A lone tyrosine sits in a loop at the binding site, just ahead of a strand flanked by largely hydrophobic helical surfaces. The target is a virion morphogenesis protein from Flavobacteriales, possibly a single domain of it, and the binder is a 67-residue minibinder. All structures and outcomes here are computed, and none has been tested by experiment.

Target: MATFSGNFNKIMETINQKIRDDIPPMLAITARNFVLDNFKKEAWQGETEEPWKPRKDTNNKKKLLIASGEGKNSIQAHSEPYKAIISVGGGDFSYMKYHNSGSNETTVQNVKAFTRKIKKGKHRGKEQNVRAFTRTVRYNLPKRQFIGRSPVLIKELKEIIIEELNKLNK

Starting design: QEDEEDELFFVEVSNNHIHIFIPPSLLQQAIASEGGWPPDQKRAVRKFAKKLEKEFRSSRRDDERFQ

The two are predicted to dock like this:
């Protein structure tokens, strides 16, 4: 690495520290709050606000709000040098991406072997061993977007970067 | 407006991630705005930013969440 003057080296290190270490956490917080706001409003903040489809069943409405609340608990935000990273759906919440995109998809489940009692016929009351099997499960989920590219988010991120760089002149 | 977006940061998204990258080339732009720097120093900053940019692009490309 070429040797620089002391003043130049300090300026370069100060700017690099800003870009590498200081700004990324601010961007992570901002992006996390943007994702949370979509859940809070139950709407996507894109170029225009796009409300999520409401649920039909009032009891499932409570469950959906709890699941959405649980889903937002899976929002993780962190930073690395030069980067901010926001994710949703770690652990038990891996299904969240299907809510974001909407889904009419089929998946295969492996069901472990189990024992049950026969309910009808001449073998009624006897235990039956059911062997392991696979089954097809269909999901039909309306799109409820909470994460993605948004002009609202882009503007907020730009404002943070510009403001922080302007502070370097003072 | 498009130029400003391309120069400040990159955003890559999926159905469950937002990845925001601040390219090291922003370091070069910030130094250039100070003015009065000798050409040799500006060249050195450009080479340094270019080296960091290579590592940055390689890291971004290897991220499985965006493949």
């Amino acid at each position: 690495m070429a040797t620089f003057s002391g003043n130049f080296n300090k300026i370069m290190e100060t700017i690099n520290q800003k870009i590498r270490d200081d700004i990324p956490p601010m961007l992570a917080i901002t992006a996390r709050n943007f994702v949370l706001d979509n859940f809070k409003k139950e709407a996507w903040q894109g170029e225009t606000e796009e409300p999520w489809k409401p649920r039909k069943d009032t009891n499932n409405k409570k469950k959906l709000l709890i699941a959405s609340g649980e889903g937002k608990n899976s929002i993780q935000a962190h930073s690395e040098p030069y980067k901010a990273i926001i994710s949703v759906g770690g652990g038990d919440f891996s299904y969240m991406k299907y809510h974001n995109s909407g889904s009419n998809e089929t998946t295969v489940q492996n069901v472990k072997a189990f024992t049950r009692k026969i309910k009808k016929g001449k073998h009624r009351g006897k235990e039956q061993n059911v062997r392991a099997f696979t089954r097809t499960v269909r999901y039909n989920l309306p799109k409820r977007q909470f994460i993605g590219r948004s002009p609202v988010l882009i503007k907020e991120l730009k404002e943070i970067i510009i403001e922080e760089l302007n502070k370097l002149n003072k | 407006q498009e130029d400003e977006e391309d120069e400040l940061f990159f955003v890559e998204v999926s159905n469950n991630h937002i990845h925001i990258f601040i390219p090291p080339s922003l370091l070069q732009q910030a130094i250039a705005s100070e003015g009065g720097w000798p050409p040799d120093q500006k060249r050195a900053v450009r080479k340094f930013a270019k080296k960091l940019e290579k590592e940055f692009r390689s890291s971004r490309r290897d991220d499985e969440r965006f493949q």

Residues belong to the binder unless labelled as the target's. Each mutant is made from the best design so far and compared with it.

## Mutant 1

The loop substitution Glu5Trp is predicted to leave binding as it is. Glu5 lies against target Ile154 and Lys158, whereas tryptophan meets target Ile162 and Leu165. One contact patch apparently replaces another, and Glu5 stays.

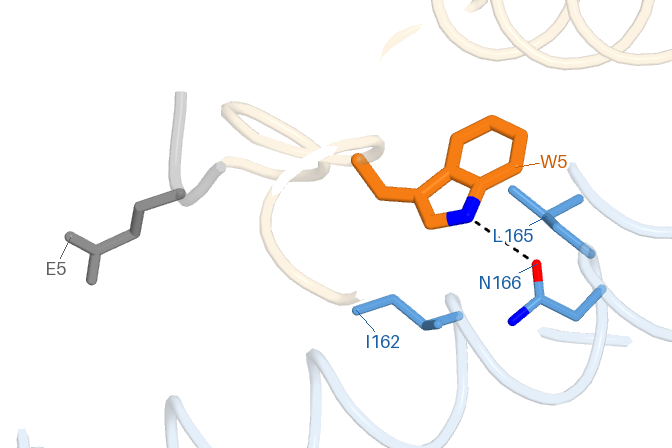
Glu5Trp near target Ile162, Leu165 and Asn166, with the old binder laid onto the new pose; in close-ups, old side chains are gray, new ones orange and target residues blue. Each close-up shows one of several predicted models, with close polar atoms joined by dashes; the description keeps to bonds found in a majority of the models.

## Mutant 2

Here Asn16Asp+Ile18Val is examined. Predicted binding is diminished. Both positions keep their backbone hydrogen bonds to the target strand, but loop residue 16 loses target Lys97 despite its new negative charge. The binder shifts, taking Val11 off target Ile154, and neither substitution is kept.

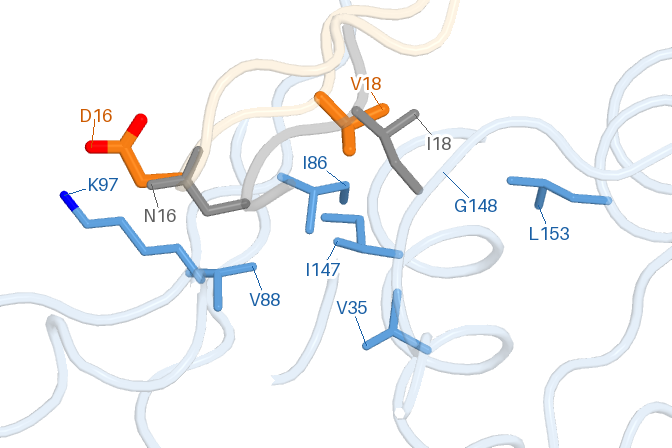
Asn16Asp+Ile18Val with target Ile86, Val88, Lys97 and Ile147.

## Mutant 3

Against the best design so far, His19Asp+Gln41Phe likely ties on predicted binding. Strand residue 19 trades target Ile85 for Lys83. In the second helix, Phe41 adds target Phe4 to the existing Phe8 contact, but Trp37 loses target Phe8. These exchanges may cancel, and the pair is dropped.

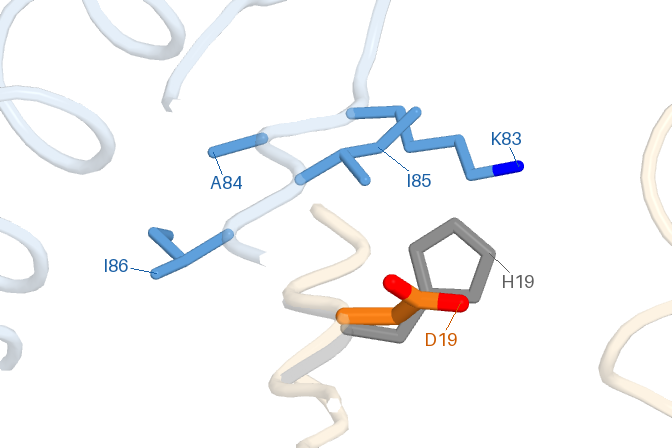
His19Asp beside target Lys83 and Ile85.

## Mutant 4

Swap in Val45Gly+Arg65Tyr and the binder is expected to bind much as before. Both lie in the second helix. Glycine gives up most of the contact with target Phe8, while position 65, which only grazed target Ile85, now has no steady partner. Neither original side chain seems essential, though both stay.

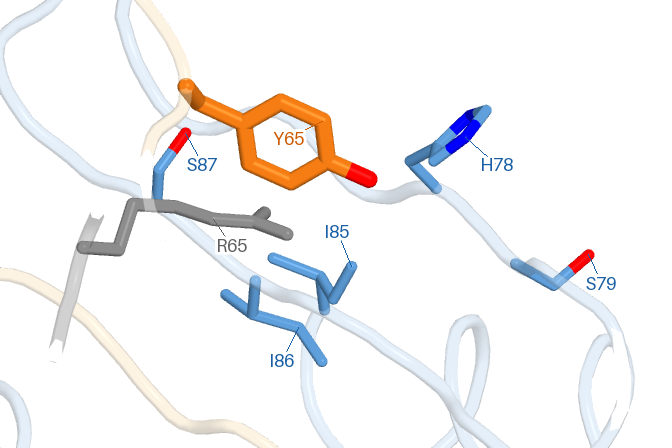
Arg65Tyr near target Ile85 and Ser87, with the old binder laid onto the new pose.

## Mutant 5

The modelled interface after Leu8Arg+Val11Leu+Ile18Lys is far less stable. No reliable pose emerges, and the mutant is discarded. Loop residue Leu8 and strand residues Val11 and Ile18 previously touched target Ile162, Ile154 and Ile147, respectively. Placing charges against such nonpolar partners is a plausible cause, but no substitution is isolated.

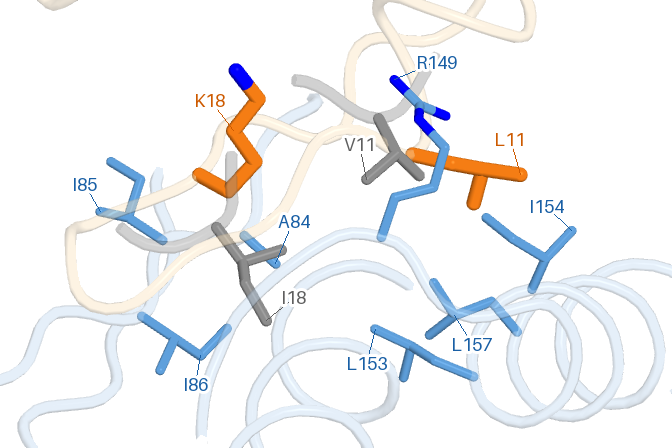
Val11Leu and Ile18Lys near target Ile86, Arg149 and Ile154, with the mutant laid onto the earlier pose.

## Mutant 6

The first-helix substitution Glu34Arg is predicted to strengthen binding. Glutamate only brushes target Asn169, whereas arginine rests against target Ile11 and hydrogen-bonds to the backbone of target Leu168. Its long chain and donor-rich tip probably suit the free carbonyls at the end of that target helix. Arg34 is carried forward.

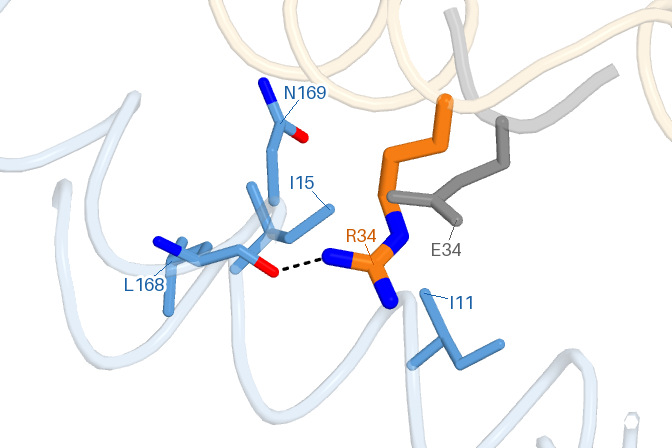
Glu34Arg with target Ile11, Leu168 and Asn169.

## Mutant 7

Here Val11Glu+Asn16Leu is examined. Computed binding is reduced. Leu16 reaches further partners, including target Met96 and Phe146, but position 11 loses both target Ile154 and its backbone hydrogen bond to target Arg149. The pose shifts, and Val13 also leaves the target. Losing the first strand's hold may outweigh the new packing, and the pair is rejected.

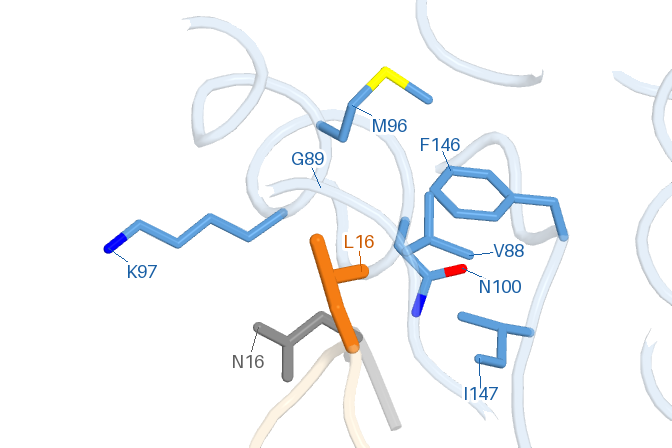
Asn16Leu among target Val88, Met96, Lys97 and Phe146.

## Mutant 8

Against the best design so far, Ile20Asn+Ile31Thr loses heavily on predicted binding. It yields no dependable pose and is dropped. Strand residue Ile20 had nestled among target Leu27, Ala84 and Leu157, and first-helix Ile31 against target Met12 and Ile15. Polar groups are costly to bury in such places, so either substitution could be responsible.

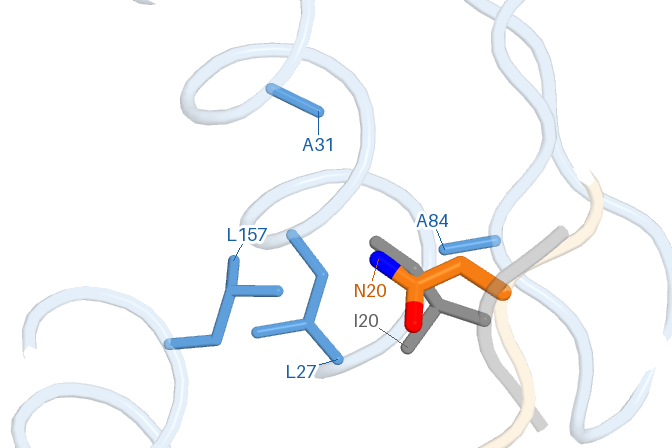
Ile20Asn with target Leu27, Ala84 and Leu157.

## Mutant 9

Swap in Asn15Thr+Asn16Met and the binder ends up weaker in the model. In this loop, Thr15 forfeits the hydrogen bonds to target Asn100, while Met16 spreads onto target Phe146 and Ile147. The pose moves and Val11 loses its hold. As with leucine, bulk at position 16 may displace the binder, although it is never tested alone. Both asparagines remain.

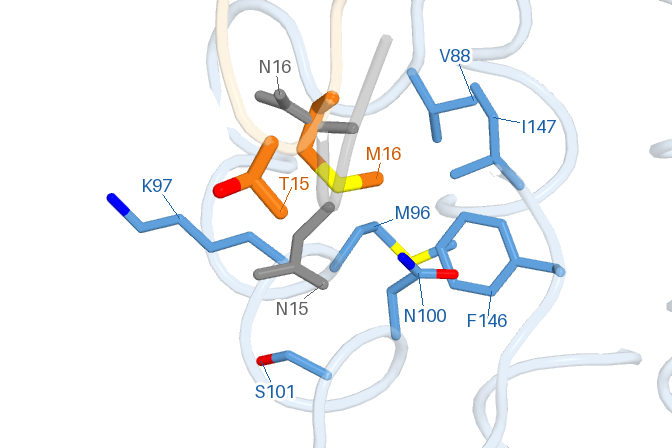
Asn15Thr+Asn16Met with target Lys97, Asn100, Phe146 and Ile147.

## Mutant 10

The modelled interface after His17Arg+Ile22Val+Ile31Leu is plausibly as stable as before. Strand residue 17 still touches target Ser87. The shorter Val22, in the following loop, loses target Ile23, Pro24 and Leu27, and Leu31 loses target Met12. Gains elsewhere, including a salt bridge from Glu55 to target Arg20, may compensate. None is adopted.

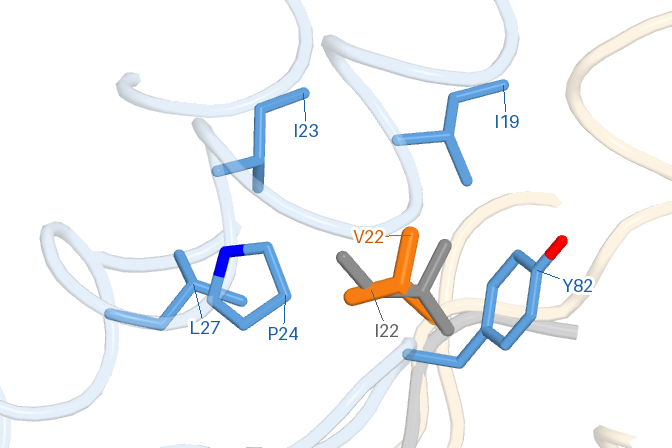
Ile22Val with target Ile19, Ile23, Pro24, Leu27 and Tyr82.

## Mutant 11

The loop substitution Asn16Thr leaves predicted binding unchanged. The compact, polar threonine preserves the backbone pairing with target Val88 and the contact with target Lys97, although Asn15 loses its backbone hydrogen bond to target Asn100. Asn16 stays in the best design so far.

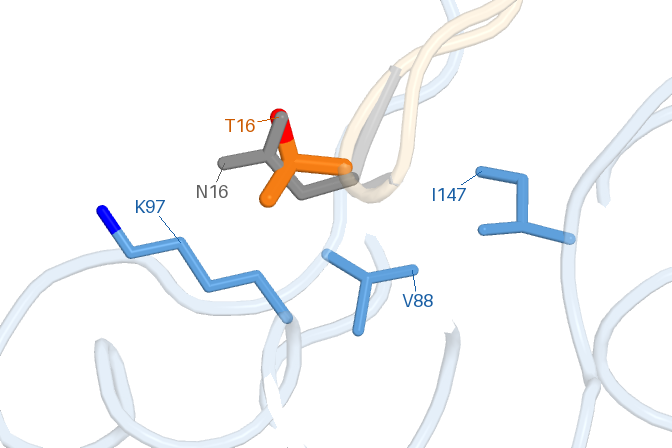
Asn16Thr with target Val88, Lys97 and Ile147.

## Mutant 12

Here Phe21Tyr+Ile22Leu is examined. Predicted binding is enhanced. At the strand's end, Tyr21 lies against target Lys83 as phenylalanine did. Leu22 keeps the cluster formed by target Ile19, Ile23, Pro24, Leu27 and Tyr82 and adds target Ile161, which Leu26 now also touches. Leucine's branching may fit this hollow better, but the credit belongs to the pair, and both are carried forward.

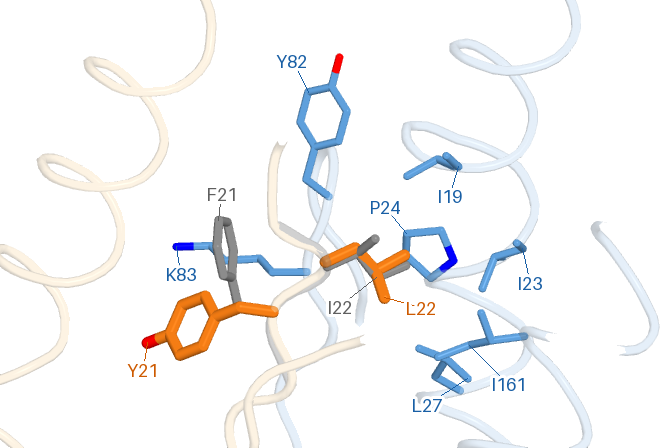
Phe21Tyr+Ile22Leu with target Ile19, Leu27, Tyr82, Lys83 and Ile161.

## Mutant 13

Against the best design so far, Val11Ile likely draws level on computed binding. Isoleucine keeps the backbone hydrogen bond to target Arg149 but loses target Ile154, suggesting that the bond matters more than this packing. Val11 is retained.

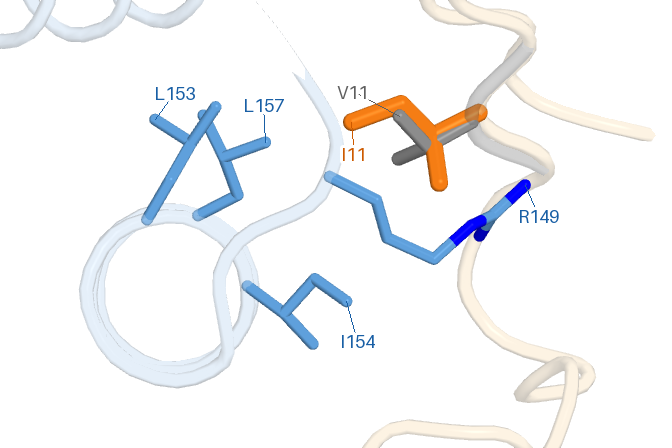
Val11Ile near target Arg149 and Ile154.

## Mutant 14

Swap in Ile18Val and the binder is predicted to bind about equally well. Valine, also a good strand former, keeps target Ile86 and Ile147 and adds target Gly148. This points toward Asn16Asp as the liability in mutant 2, although the background differs. Ile18 stays.

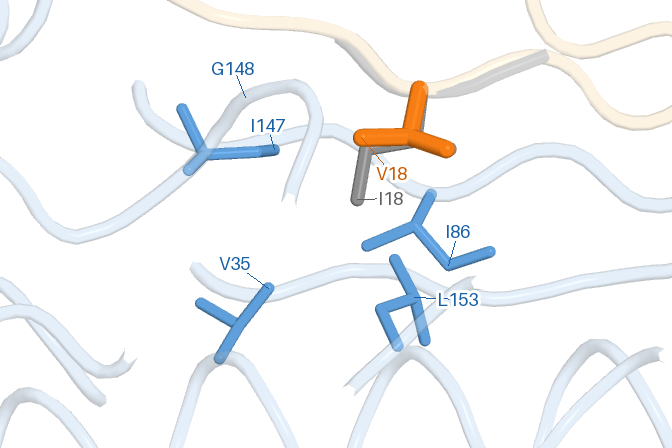
Ile18Val with target Ile86, Ile147 and Gly148.

## Mutant 15

The modelled interface after Phe9Gly is plausibly less stable. From its loop, the phenylalanine ring covers target Ile154, Leu157, Lys158 and Ile161, whereas glycine makes no lasting contact. Uncovering this largely nonpolar helix face probably explains the loss, so Phe9 is kept.

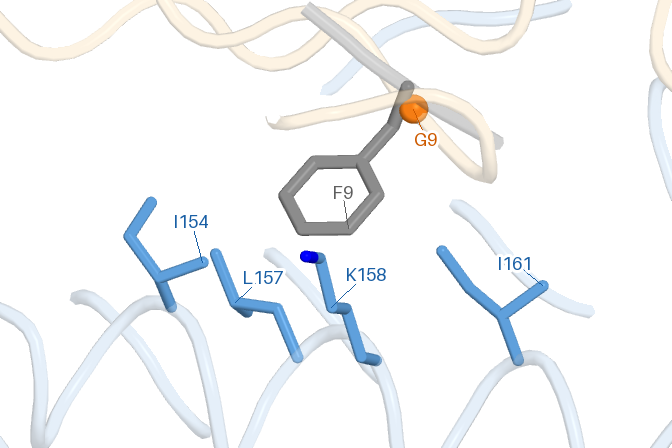
Phe9Gly with target Ile154, Leu157, Lys158 and Ile161.

## Mutant 16

The combination Asn16Thr+His19Phe+Val45Leu in the binder is expected to strengthen binding. Thr16 keeps asparagine's contacts, Phe19 offers target Ile85 a more hydrophobic ring, and Leu45 moves from target Phe8 to Met12. Threonine alone was neutral earlier, so the nonpolar substitutions are the likelier contributors, though neither is isolated. All three are carried forward.

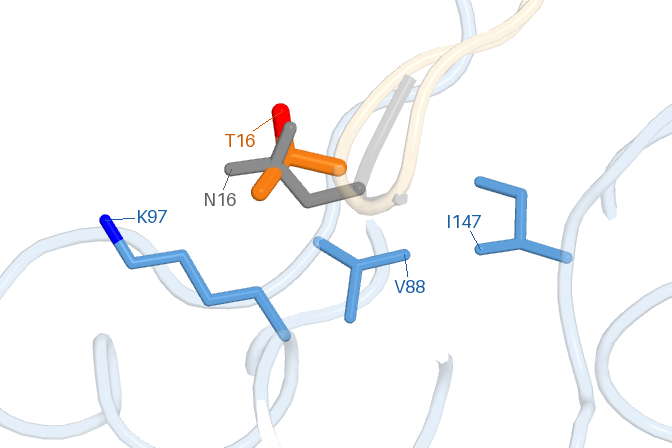
Asn16Thr beside target Val88, Lys97 and Ile147.

## Mutant 17

Here Tyr21Phe+Ala30Val+Phe56Arg is examined. Predicted binding is greatly diminished. Phe21 still meets target Lys83, first-helix Val30 adds target Ile15 to Leu165, and Leu26 loses target Ile161. Position 56, in the second helix, has no steady target contact before or after. These modest changes do not explain the drop, and the mutant is discarded.

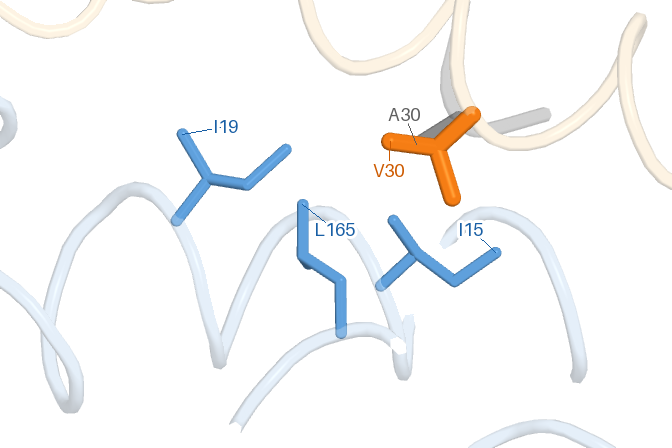
Ala30Val with target Ile15, Ile19 and Leu165.

## Mutant 18

Against the best design so far, Phe56Arg alone likely loses by a wide margin in the model. It could therefore account for the previous result. Neither side chain engages the target, so the contacts offer no explanation. Phe56 may support the binder's own fold, and it is retained.

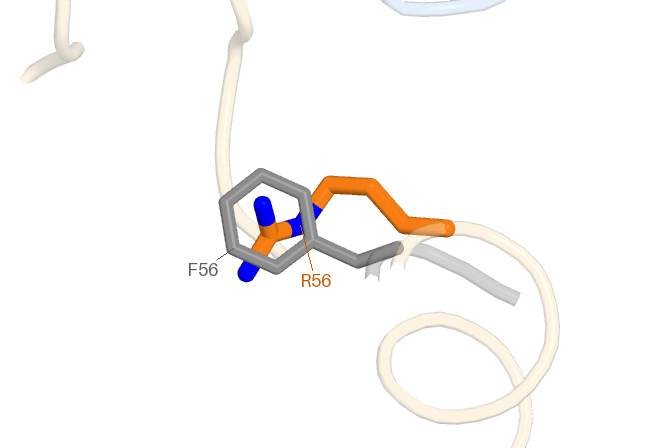
Phe56Arg, with no target residue close enough to be drawn.

## Mutant 19

Swap in Leu52Ala and the binder ends up with weaker predicted binding. Leucine reaches from the second helix to target Tyr82, which alanine scarcely touches. Leu22, Leu26 and Leu27 also lose contacts, suggesting that Leu52 braces the surrounding hydrophobic cluster. It stays.

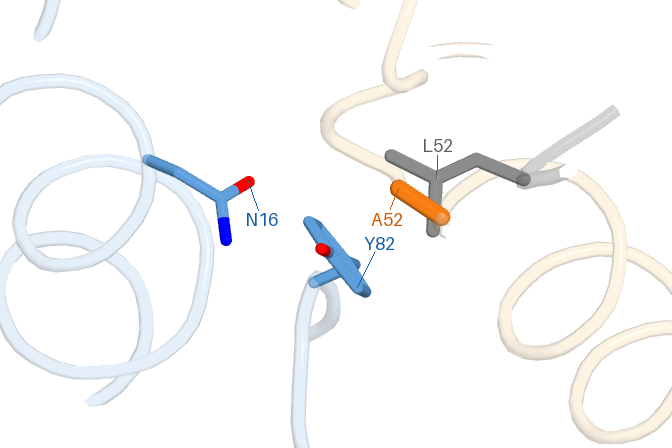
Leu52Ala with target Asn16 and Tyr82.

## The final design

Mutant 16 is the best overall, carrying Asn16Thr+His19Phe+Phe21Tyr+Ile22Leu+Glu34Arg+Val45Leu relative to the start. Its predicted binding is far better than the starting design's, and its interface is modelled with confidence.

Final design: QEDEEDELFFVEVSNTHIFIYLPPSLLQQAIASRGGWPPDQKRALRKFAKKLEKEFRSSRRDDERFQ

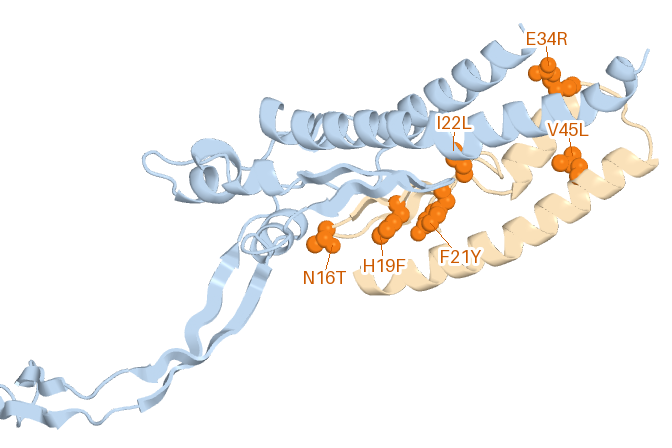
The final complex, with the target pale blue, the binder pale orange and side chains that differ from the start as orange spheres.

## What the target wants

The predictions favor a binder whose residues 16, 18, 20 and 22 pair through the backbone with target Val88, Ile86, Ala84 and Tyr82. The favored side chains there are asparagine or threonine at 16, isoleucine or valine at 18, isoleucine at 20 and leucine at 22, with aromatic rings at 19 and 21. Valine or isoleucine at 11 preserves the backbone bond to target Arg149, and Asn15 supplies a hydrogen bond to target Asn100.

Around this strand, the models favor nonpolar cover from Phe9 on the target helix bearing Ile154, Leu52 on target Tyr82, and Leu26, Leu27, Ile31 and Leu45 along the target helices. Arginine at 34 suits the helix end at target Leu168.

The clearest things to avoid are stripping the side chain from 9, shortening 52 and replacing Phe56 with arginine, even though that position lies off the interface. On evidence from combined substitutions only, the predictions also disfavor charge at 8, 11 or 18, polar residues at 20 or 31, and aspartate or bulky side chains at 16.